Scientist: The target is a transglycosylase SLT domain-containing protein from Alphaproteobacteria.

Target sequence: MPIPLLACMVASAIRYDIPVRVLPVIQKVEGGITGMVHRNTDGSSDLGLMQINTRWVQPLAEISHLPAVQTAARLVSDSCFNVAASALILRTYINEAHGDIMQAIGYYHSHTPSLNAAYRQKVLSTAASMFPPKE

Starting nanobody: EVQLVESGGGLVQPGGSLRLSCAASGFTFSSYFMYWVRQAPGKGLEWVSEIGQDNNGKKYPDSVKGRFTISRDNAKNTLYLQMNSLRPEDTAVYYCAKLTLSPTVRSLLYRGQGTLVTVSS

Predicted complex (target, then binder):
């Protein structure tokens, strides 16, 4: 399967110093597509290709110097903007985890330990499927 | 510019109750998910509660679920934490927090100076 928006994912990974395989694996695990909005039970929504939660809209709006409504619309419909935002969010989680990539990936989904651990397991198995060892 | 000022901490006996408040200014409070986090002596930060923008989407870890209630009043720019059935292990500095993003920031959370809660006989 081709990796959607691979050029944007590579560029974002370089910009935010993220291992190049992480963004495609997260996109595959989340199952997001351009234009997608998934309503959560807590009243938030997950937006677009990387399924960015609406809790991030206002923080992203502030650093982008854009109104919150326009930021949300771009997260839904502009998948390269979505990927860049996801990479920035993930970089911030990596910093919180003191460089522990797998802990940061778990935080991307949840700070609840059982949900974090289940998510990390899904990420590992998906990565193995997408990028099998050569030998 | 952004300020979060926590209050309402103090000394309380096990089984007691406290209500924490957080006065917010310098940002559009109603547009942010808000958080309570705590730090027990010698420990790292522990997530205590999350609330969505319109006094909904309340979440708690198992350690406090059923005992703590987060709420907000967007007209007053104030976040609350009602803590009931307090236990000695709830002793910590409690912080009101919001998410922050910066390429140079090493923390996801902007938090205030905190308010100390001590649960002891």
């Amino acid at each position: 399967m081709p990796i959607p928006l691979l050029a944007c994912m590579v560029a974002s990974a370089i910009r935010y110093d993220i291992p190049v395989r992480v963004l495609p694996v997260i996109q595959k695990v989340e199952g997001g597509i351009t234009g997608m909005v998934h309503r959560n039970t807590d009243g938030s929504s997950d937006l677009g290709l990387m399924q960015i939660n609406t809790r991030w809209v206002q923080p992203l709006a502030e650093i982008s110097h854009l109104p919150a409504v326009q930021t949300a619309a771009r997260l839904v419909s502009d998948s390269c903007f979505n990927v860049a935002a996801s990479a920035l969010i993930l970089r911030t989680y990596i910093n919180e985890a003191h460089g522990d990539i797998m802990q940061a990936i778990g935080y991307y989904h949840s700070h609840t330990p059982s949900l974090n651990a289940a998510y990390r397991q899904k990420v590992l198995s998906t990565a193995a499927s997408m990028f099998p060892p050569k030998e | 510019e952004v300020q979060l000022v926590e209050s309402g901490g103090g000394l309380v006996q096990p089984g007691g109750s406290l209500r924490l408040s957080c006065a917010a200014s310098g940002f559009t409070f109603s547009s942010y998910f808000m958080y309570w986090v705590r730090q027990a002596p010698g420990k790292g930060l522990e997530w205590v509660s999350e609330i969505g923008q319109d006094n909904n989407g309340k979440k708690y870890p198992d350690s406090v679920k059923g005992r703590f209630t987060i709420s907000r009043d967007n007209a007053k720019n104030t976040l609350y934490l009602q803590m009931n059935s307090l236990r000695p292990e709830d002793t910590a500095v409690y912080y009101c927090a919001k998410l922050t993003l910066s390429p140079t920031v090493r923390s996801l959370l902007y938090r205030g100076q905190g308010t100390l809660v001590t649960v002891s006989s």

Every structure and outcome we discuss is a computed prediction, not a measurement.

The first trial is G57A/K98Y. The binder's Gly57, in CDR2, grazes the target's Asp42, while Lys98, in CDR3, has no steady contact. Is the variant predicted to bind less well than the starting design?

Colleague: No, comparable binding is predicted, so the start remains the running best. Ala57 rests against the target's Asp42 and their backbones hydrogen-bond, while Tyr98 finds no partner. Losses elsewhere, including the bond from the binder's Tyr35 to the target's Arg55, may offset that gain.

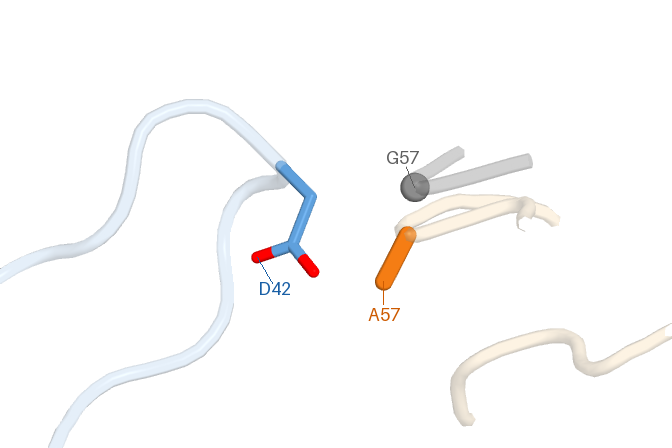
G57A beside the target's Asp42, with the old side chain gray, the new one orange and target residues blue. Only one of the repeated predictions is pictured each time, with dashes for its possible hydrogen bonds; some don't hold up in repeat predictions, and the text doesn't count them.

Scientist: In CDR1, Ser31 touches the target's Gln58, and Tyr32 lies against the target's Gln58, Pro59 and Glu62, hydrogen-bonding to the last. What's the binding verdict on S31I/Y32P?

Colleague: Unfavorable: weaker binding is predicted, and the variant cannot be placed reliably. Proline removes the aromatic ring and hydroxyl and restricts the backbone, a plausible cause, though the isoleucine could contribute.

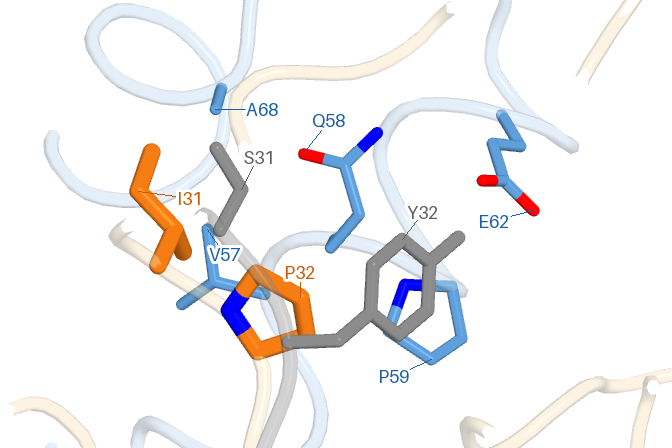
S31I/Y32P with the target's Gln58, Pro59 and Glu62.

Scientist: Take S31G alone, removing the side chain that meets the target's Gln58. Is that variant expected to bind less or more avidly than the running best?

Colleague: More avidly, by prediction, so S31G is carried forward. Gly31 only brushes that glutamine, and the contacts don't explain the gain. Perhaps glycine lets CDR1 adopt a more comfortable backbone shape.

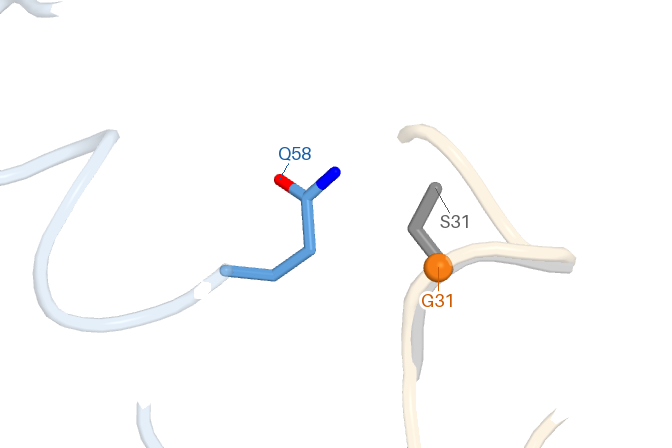
S31G beside the target's Gln58.

Scientist: The binder's Gly31 and Gly57 lightly touch the target's Gln58 and Asp42, respectively. How does G31Y/G57K affect the thermodynamic favorability of binding?

Colleague: It is predicted to fall sharply, and no dependable binding arrangement emerges. Lysine near aspartate sounds attractive, but replacing both glycines with large residues may crowd the interface or strain the loops. Either substitution could be responsible.

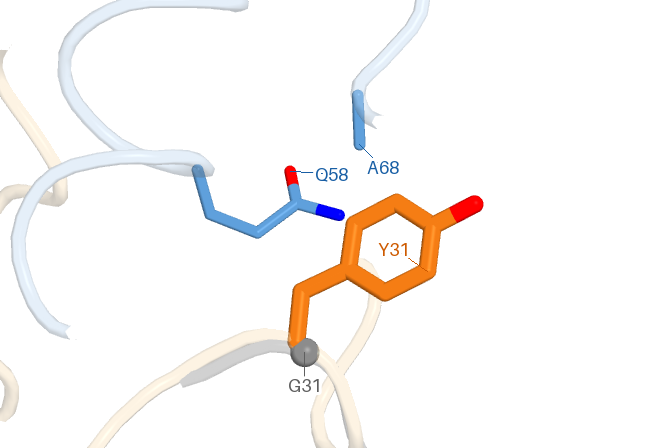
G31Y laid onto the earlier design's pose, near the target's Gln58 and Ala68.

Scientist: Say we engineered F27Y/F33L into CDR1. Phe27 has no steady contact, and Phe33 sits against the target's Ser44 and Arg55. Gain, loss, or no real change?

Colleague: A predicted loss. Tyr27 stays out of contact, and Leu33 keeps only the target's Arg55. A flat ring may cover that arginine better than leucine does. New contacts from the binder's Pro103 to the target's Tyr16, Leu88 and Asn95 apparently don't compensate.

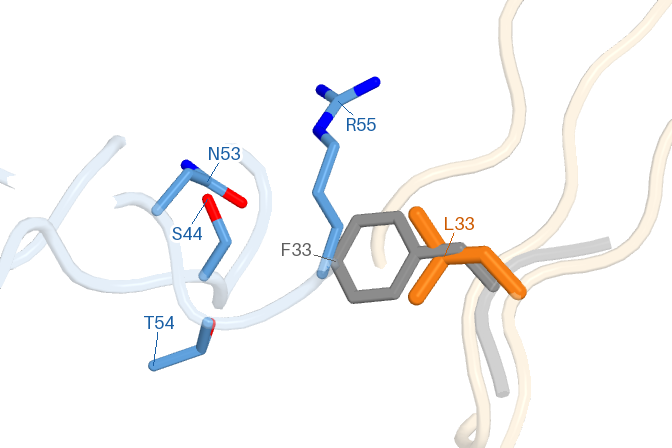
F33L with the target's Ser44, Asn53, Thr54 and Arg55.

Scientist: In CDR3, Leu99 touches the target's Arg55 and Trp56, and Leu101 nestles among the target's Trp56, Pro59, Leu60 and Leu88. Does L99V/L101K push predicted affinity up or down?

Colleague: Far down, in the prediction, with no trustworthy placement of the binder. Lysine would bring a charge into a hydrophobic patch, where shedding its water is costly. That is the likelier culprit, although the shorter valine may also loosen the fit.

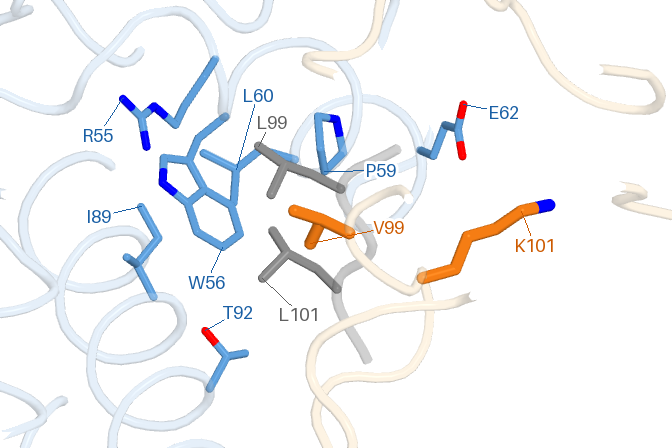
L99V/L101K with target residues including Arg55, Trp56, Pro59 and Leu60.

Scientist: Also in CDR3, Thr100 grazes the target's Trp56, and Val105 hydrogen-bonds through its backbone to the target's Asn95. Would T100R/V105A be expected to bind less well than the running best?

Colleague: No, better binding is predicted, and both substitutions are kept. Arg100 only skims the target's Trp56 and Thr92, and Ala105 retains the backbone bond. Elsewhere, the binder's Thr28 and Pro103 meet the target's Gln58 and Tyr16, respectively, and its Ser102 backbone bonds to the target's Thr92. The benefit may come from how the loops settle.

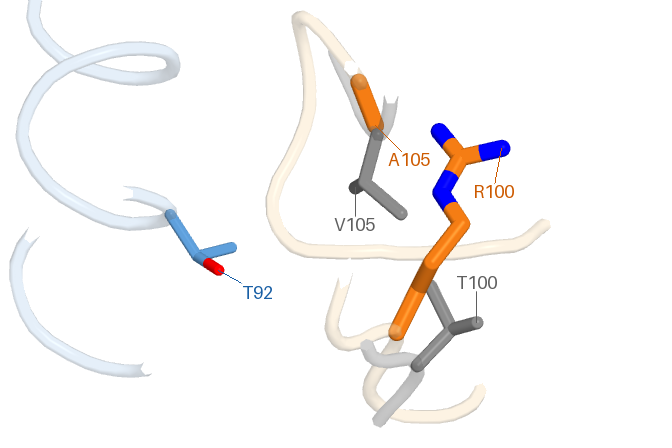
T100R/V105A with the target's Thr92.

Scientist: What's the verdict on T28L/R100N? It replaces that CDR1 threonine on the target's Gln58, and the arginine skimming the target's Trp56 and Thr92.

Colleague: Indifferent: no real change is predicted, so the running best stands. Leu28 grazes the target's Gln58 and Asn100 the target's Thr92, while the binder's Gly57 gains a backbone bond to the target's Asp42. The arginine's charge therefore seems dispensable.

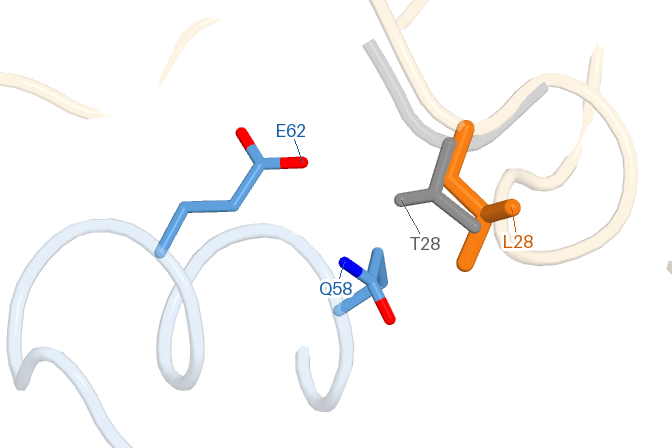
T28L near the target's Gln58 and Glu62.

Scientist: Tyr35 in CDR1 hydrogen-bonds to the target's Arg55, and the binder's Ala105 backbone to the target's Asn95. Is Y35W/A105L predicted to bind less or more avidly?

Colleague: Much less avidly, as modelled. Trp35 leans on the arginine without the hydrogen bond. Leu105 keeps its backbone bond, but the binder's Ser102 and Pro103 lose theirs to the target's Thr92 and Asn95. Extra bulk at either position may displace CDR3.

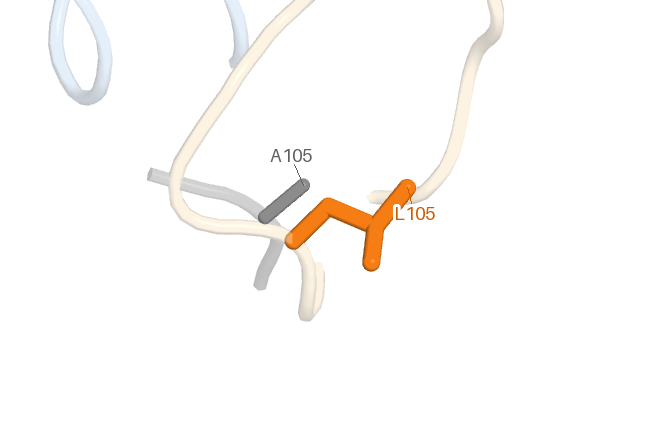
A105L, with no target residue close enough to be drawn.

Scientist: Back in CDR1, Gly31 brushes the target's Gln58, while Tyr32 contacts the target's Gln58, Pro59 and Glu62, with a hydrogen bond to the glutamate. How does G31L/Y32H affect the favorability of binding?

Colleague: It is predicted to be about the same, so neither is kept. Leu31 rests on the glutamine, and His32 preserves the hydrogen bond and most of tyrosine's contacts. Another hydrogen-bonding ring can apparently serve at 32, and position 31 need not always be tiny.

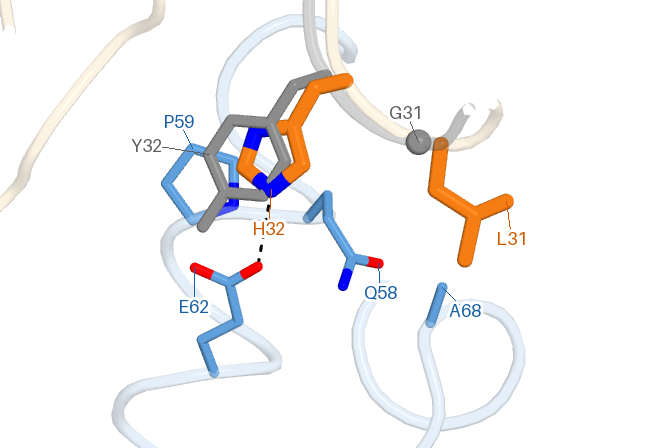
G31L/Y32H with the target's Gln58, Pro59, Glu62 and Ala68.

Scientist: Say we put P103W/R106G into CDR3. Pro103 touches the target's Tyr16 and Leu88, with a backbone bond to the target's Asn95. The binder's Arg106 grazes the target's Asn95 and Glu96. Gain, loss, or no real change?

Colleague: A predicted gain, making this the running best. Trp103 lies against the target's Ile63 and Leu88, hydrogen-bonds to that isoleucine's backbone, and uses its own backbone to bond to the target's Tyr16. Gly106 now supplies the backbone bond to the target's Asn95, and the binder's Ala105 meets the target's Arg91. Tryptophan offers both a broad nonpolar face and an NH donor, and glycine may help the loop accommodate it, but this trial cannot divide the credit.

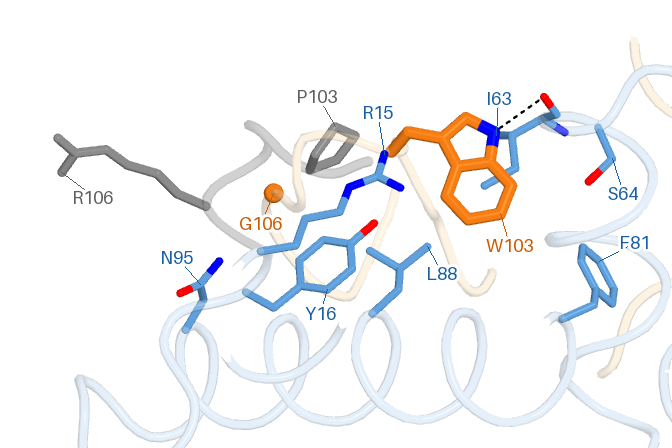
P103W/R106G, with the old binder laid onto the new pose, near the target's Tyr16, Ile63, Leu88 and Asn95.

Scientist: W103L/G106T replaces that tryptophan, on the target's Tyr16, Ile63 and Leu88, and the glycine bonded to the target's Asn95. Does the modelled affinity go up or down?

Colleague: Predicted affinity goes steeply down. Leu103 touches the target's Tyr16 and Leu88 and bonds through its backbone to the target's Asn95, much as proline did. Tryptophan's hydrogen bonds vanish, and Thr106 makes only glancing contacts. The loop seems to lose its favorable arrangement.

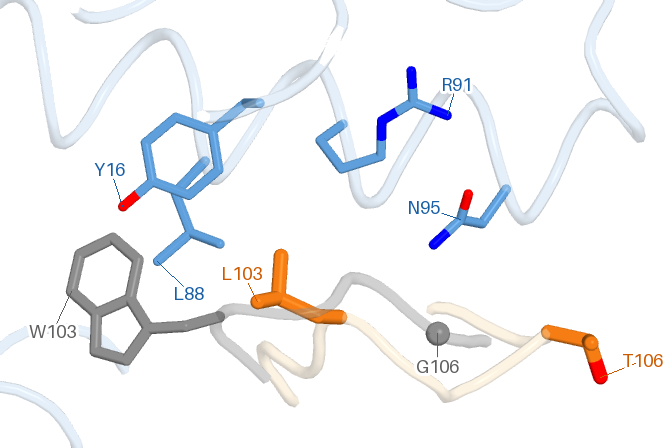
W103L/G106T, with the old binder laid onto the new pose, near the target's Tyr16, Leu88, Arg91 and Asn95.

Scientist: W103I changes only the residue contacting the target's Tyr16, Ile63 and Leu88. Would this variant be expected to bind less well than the running best?

Colleague: Yes, much weaker binding is predicted. Ile103 meets the target's Tyr16 and Arg91, and its backbone bonds to the target's Asn95, which the binder's Gly106 releases. This isolates tryptophan's importance: hydrophobicity alone seems insufficient without the ring's reach and donor.

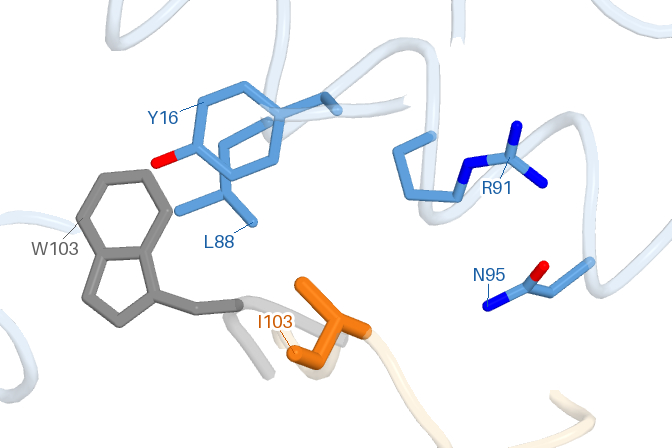
W103I, with the old binder laid onto the new pose, near the target's Tyr16, Leu88, Arg91 and Asn95.

Scientist: The binder's Gly57 skims the target's Asp42, and Ser102 in CDR3 skims the target's Ile63 and Leu88. What's the verdict on G57K/S102L?

Colleague: Unfavorable: far weaker predicted binding. Lys57 reaches the target's Asp42 and Gly43, and the Leu102 backbone bonds to the target's Thr92. However, the binder's Trp103 loses its hydrogen bonds and its contact with the target's Leu88, which probably outweighs those additions. Either substitution could cause that shift.

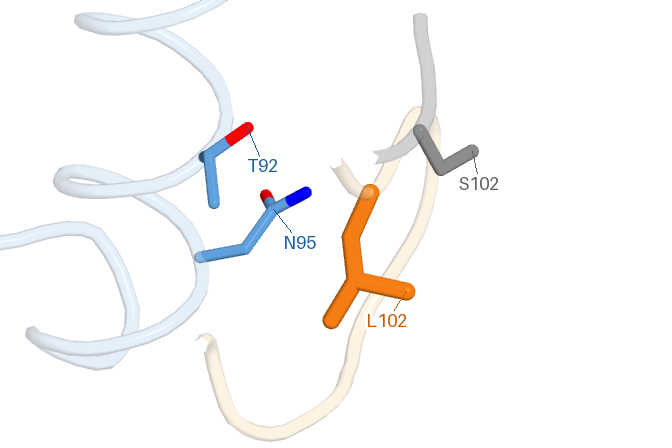
S102L, with the old binder laid onto the new pose, near the target's Thr92 and Asn95.

Scientist: The binder's Tyr32 engages the target's Gln58, Pro59 and Glu62, and its Trp103 the target's Tyr16, Ile63 and Leu88. How does Y32T/W103Y affect the favorability of binding?

Colleague: It is computed to go down. Thr32 merely grazes the glutamine and loses the bond to the glutamate. Tyr103 touches the target's Tyr16 and Leu88 without tryptophan's hydrogen bonds, and the binder's Gly106 lets go of the target's Asn95. Both smaller side chains plausibly contribute.

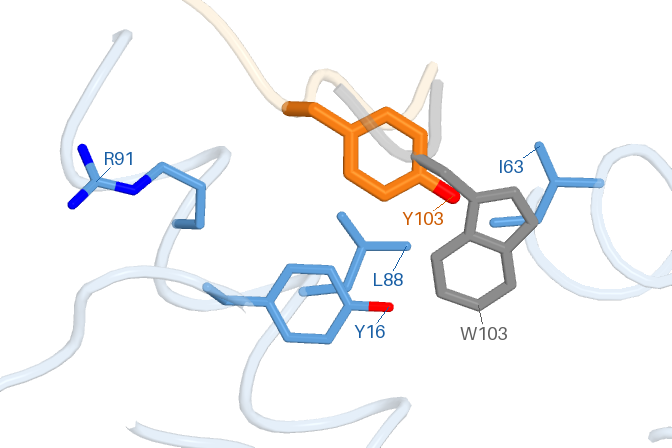
W103Y, with the old binder laid onto the new pose, near the target's Tyr16, Ile63, Leu88 and Arg91.

Scientist: Say we made G31N/G106D, where Gly31 brushes the target's Gln58 and Gly106 bonds to the target's Asn95. Gain, loss, or no real change?

Colleague: A loss is expected. Asn31 rests on the glutamine, but Asp106 has no steady contact, and the backbone bond to the target's Asn95 passes to the binder's Ala105. Aspartate may suit the turn poorly or be repelled by the target's nearby Glu96, though its effect isn't isolated.

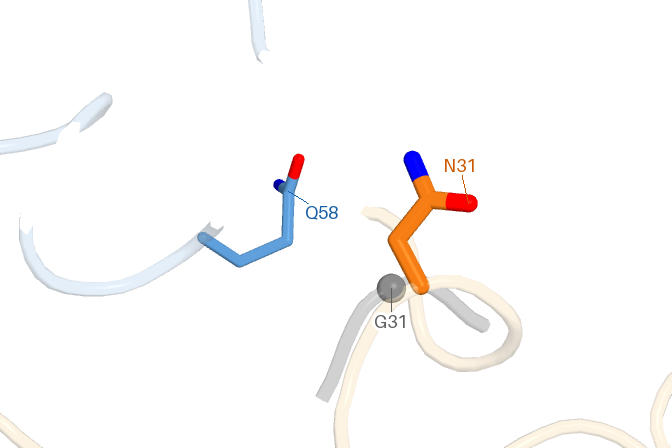
G31N beside the target's Gln58.

Scientist: Leu108 in CDR3 fits against the target's Trp56, Thr92, Tyr93 and Glu96. Does L108W push computed affinity up or down?

Colleague: Far down, according to the prediction. Trp108 reaches the target's His111 and hydrogen-bonds to the target's Glu96, yet loses the target's Trp56. The ring is probably too large to sit where leucine does, and the added contacts don't repay the poorer fit.

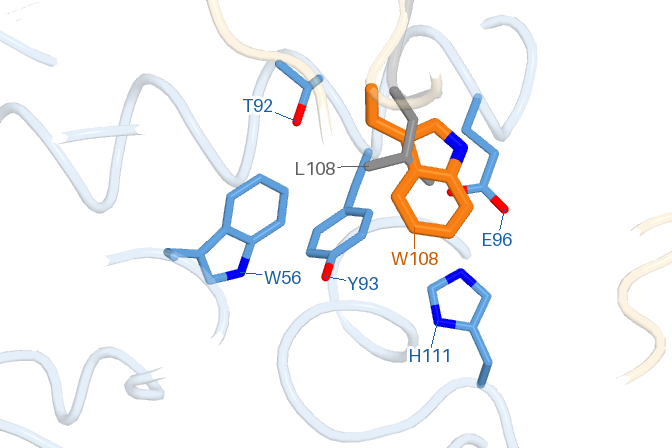
L108W with the target's Trp56, Thr92, Tyr93, Glu96 and His111.

Scientist: Which design is best overall?

Colleague: The one carrying S31G/T100R/P103W/V105A/R106G. It is predicted to bind far better than the start, with a confidently modelled interface.

Final sequence: EVQLVESGGGLVQPGGSLRLSCAASGFTFSGYFMYWVRQAPGKGLEWVSEIGQDNNGKKYPDSVKGRFTISRDNAKNTLYLQMNSLRPEDTAVYYCAKLRLSWTAGSLLYRGQGTLVTVSS

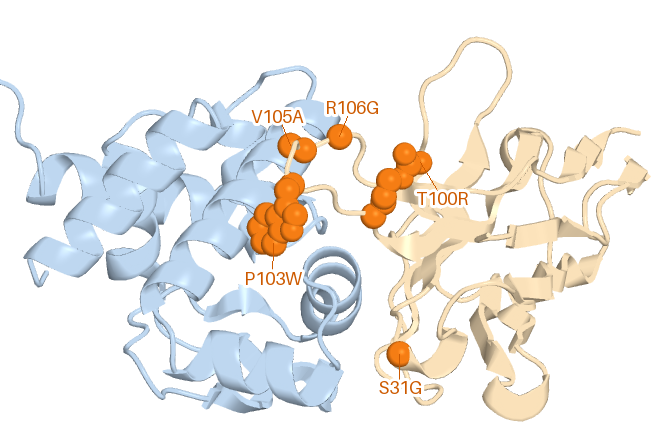
The final complex, with the target pale blue, the binder pale orange and side chains that differ from the start as orange spheres.

Scientist: So what does this target want from a binder?

Colleague: The predictions favor a CDR3 that fits nonpolar side chains against the target's helices. Leucines at binder positions 99, 101 and 108 surround the target's Trp56, while tryptophan at 103 combines hydrogen bonding with contact on the target's Ile63 and Leu88. Small residues are favored nearby: alanine at 105, and glycine at 106 with its backbone bonded to the target's Asn95.

Around that core, they favor a hydrogen-bonding ring at binder position 32, facing the target's Glu62, and phenylalanine at 33 against the target's Arg55. In the final model, the binder's Glu50, Lys59 and Lys98 form salt bridges with the target's Arg55, Asp42 and Glu62, respectively, though no trial isolates their value. Glycine is favored over serine at binder position 31, and positions 28 and 100 appear tolerant.

The clearest things to avoid are isoleucine at 103 and tryptophan at 108. Paired substitutions also argue, less directly, against charge at 101, proline or threonine at 32, lysine at 57, leucine or tyrosine at 103, and added bulk at 35, 102, 105 or 106. Overall, the predictions favor preserving the fit of CDR3 over collecting extra contacts.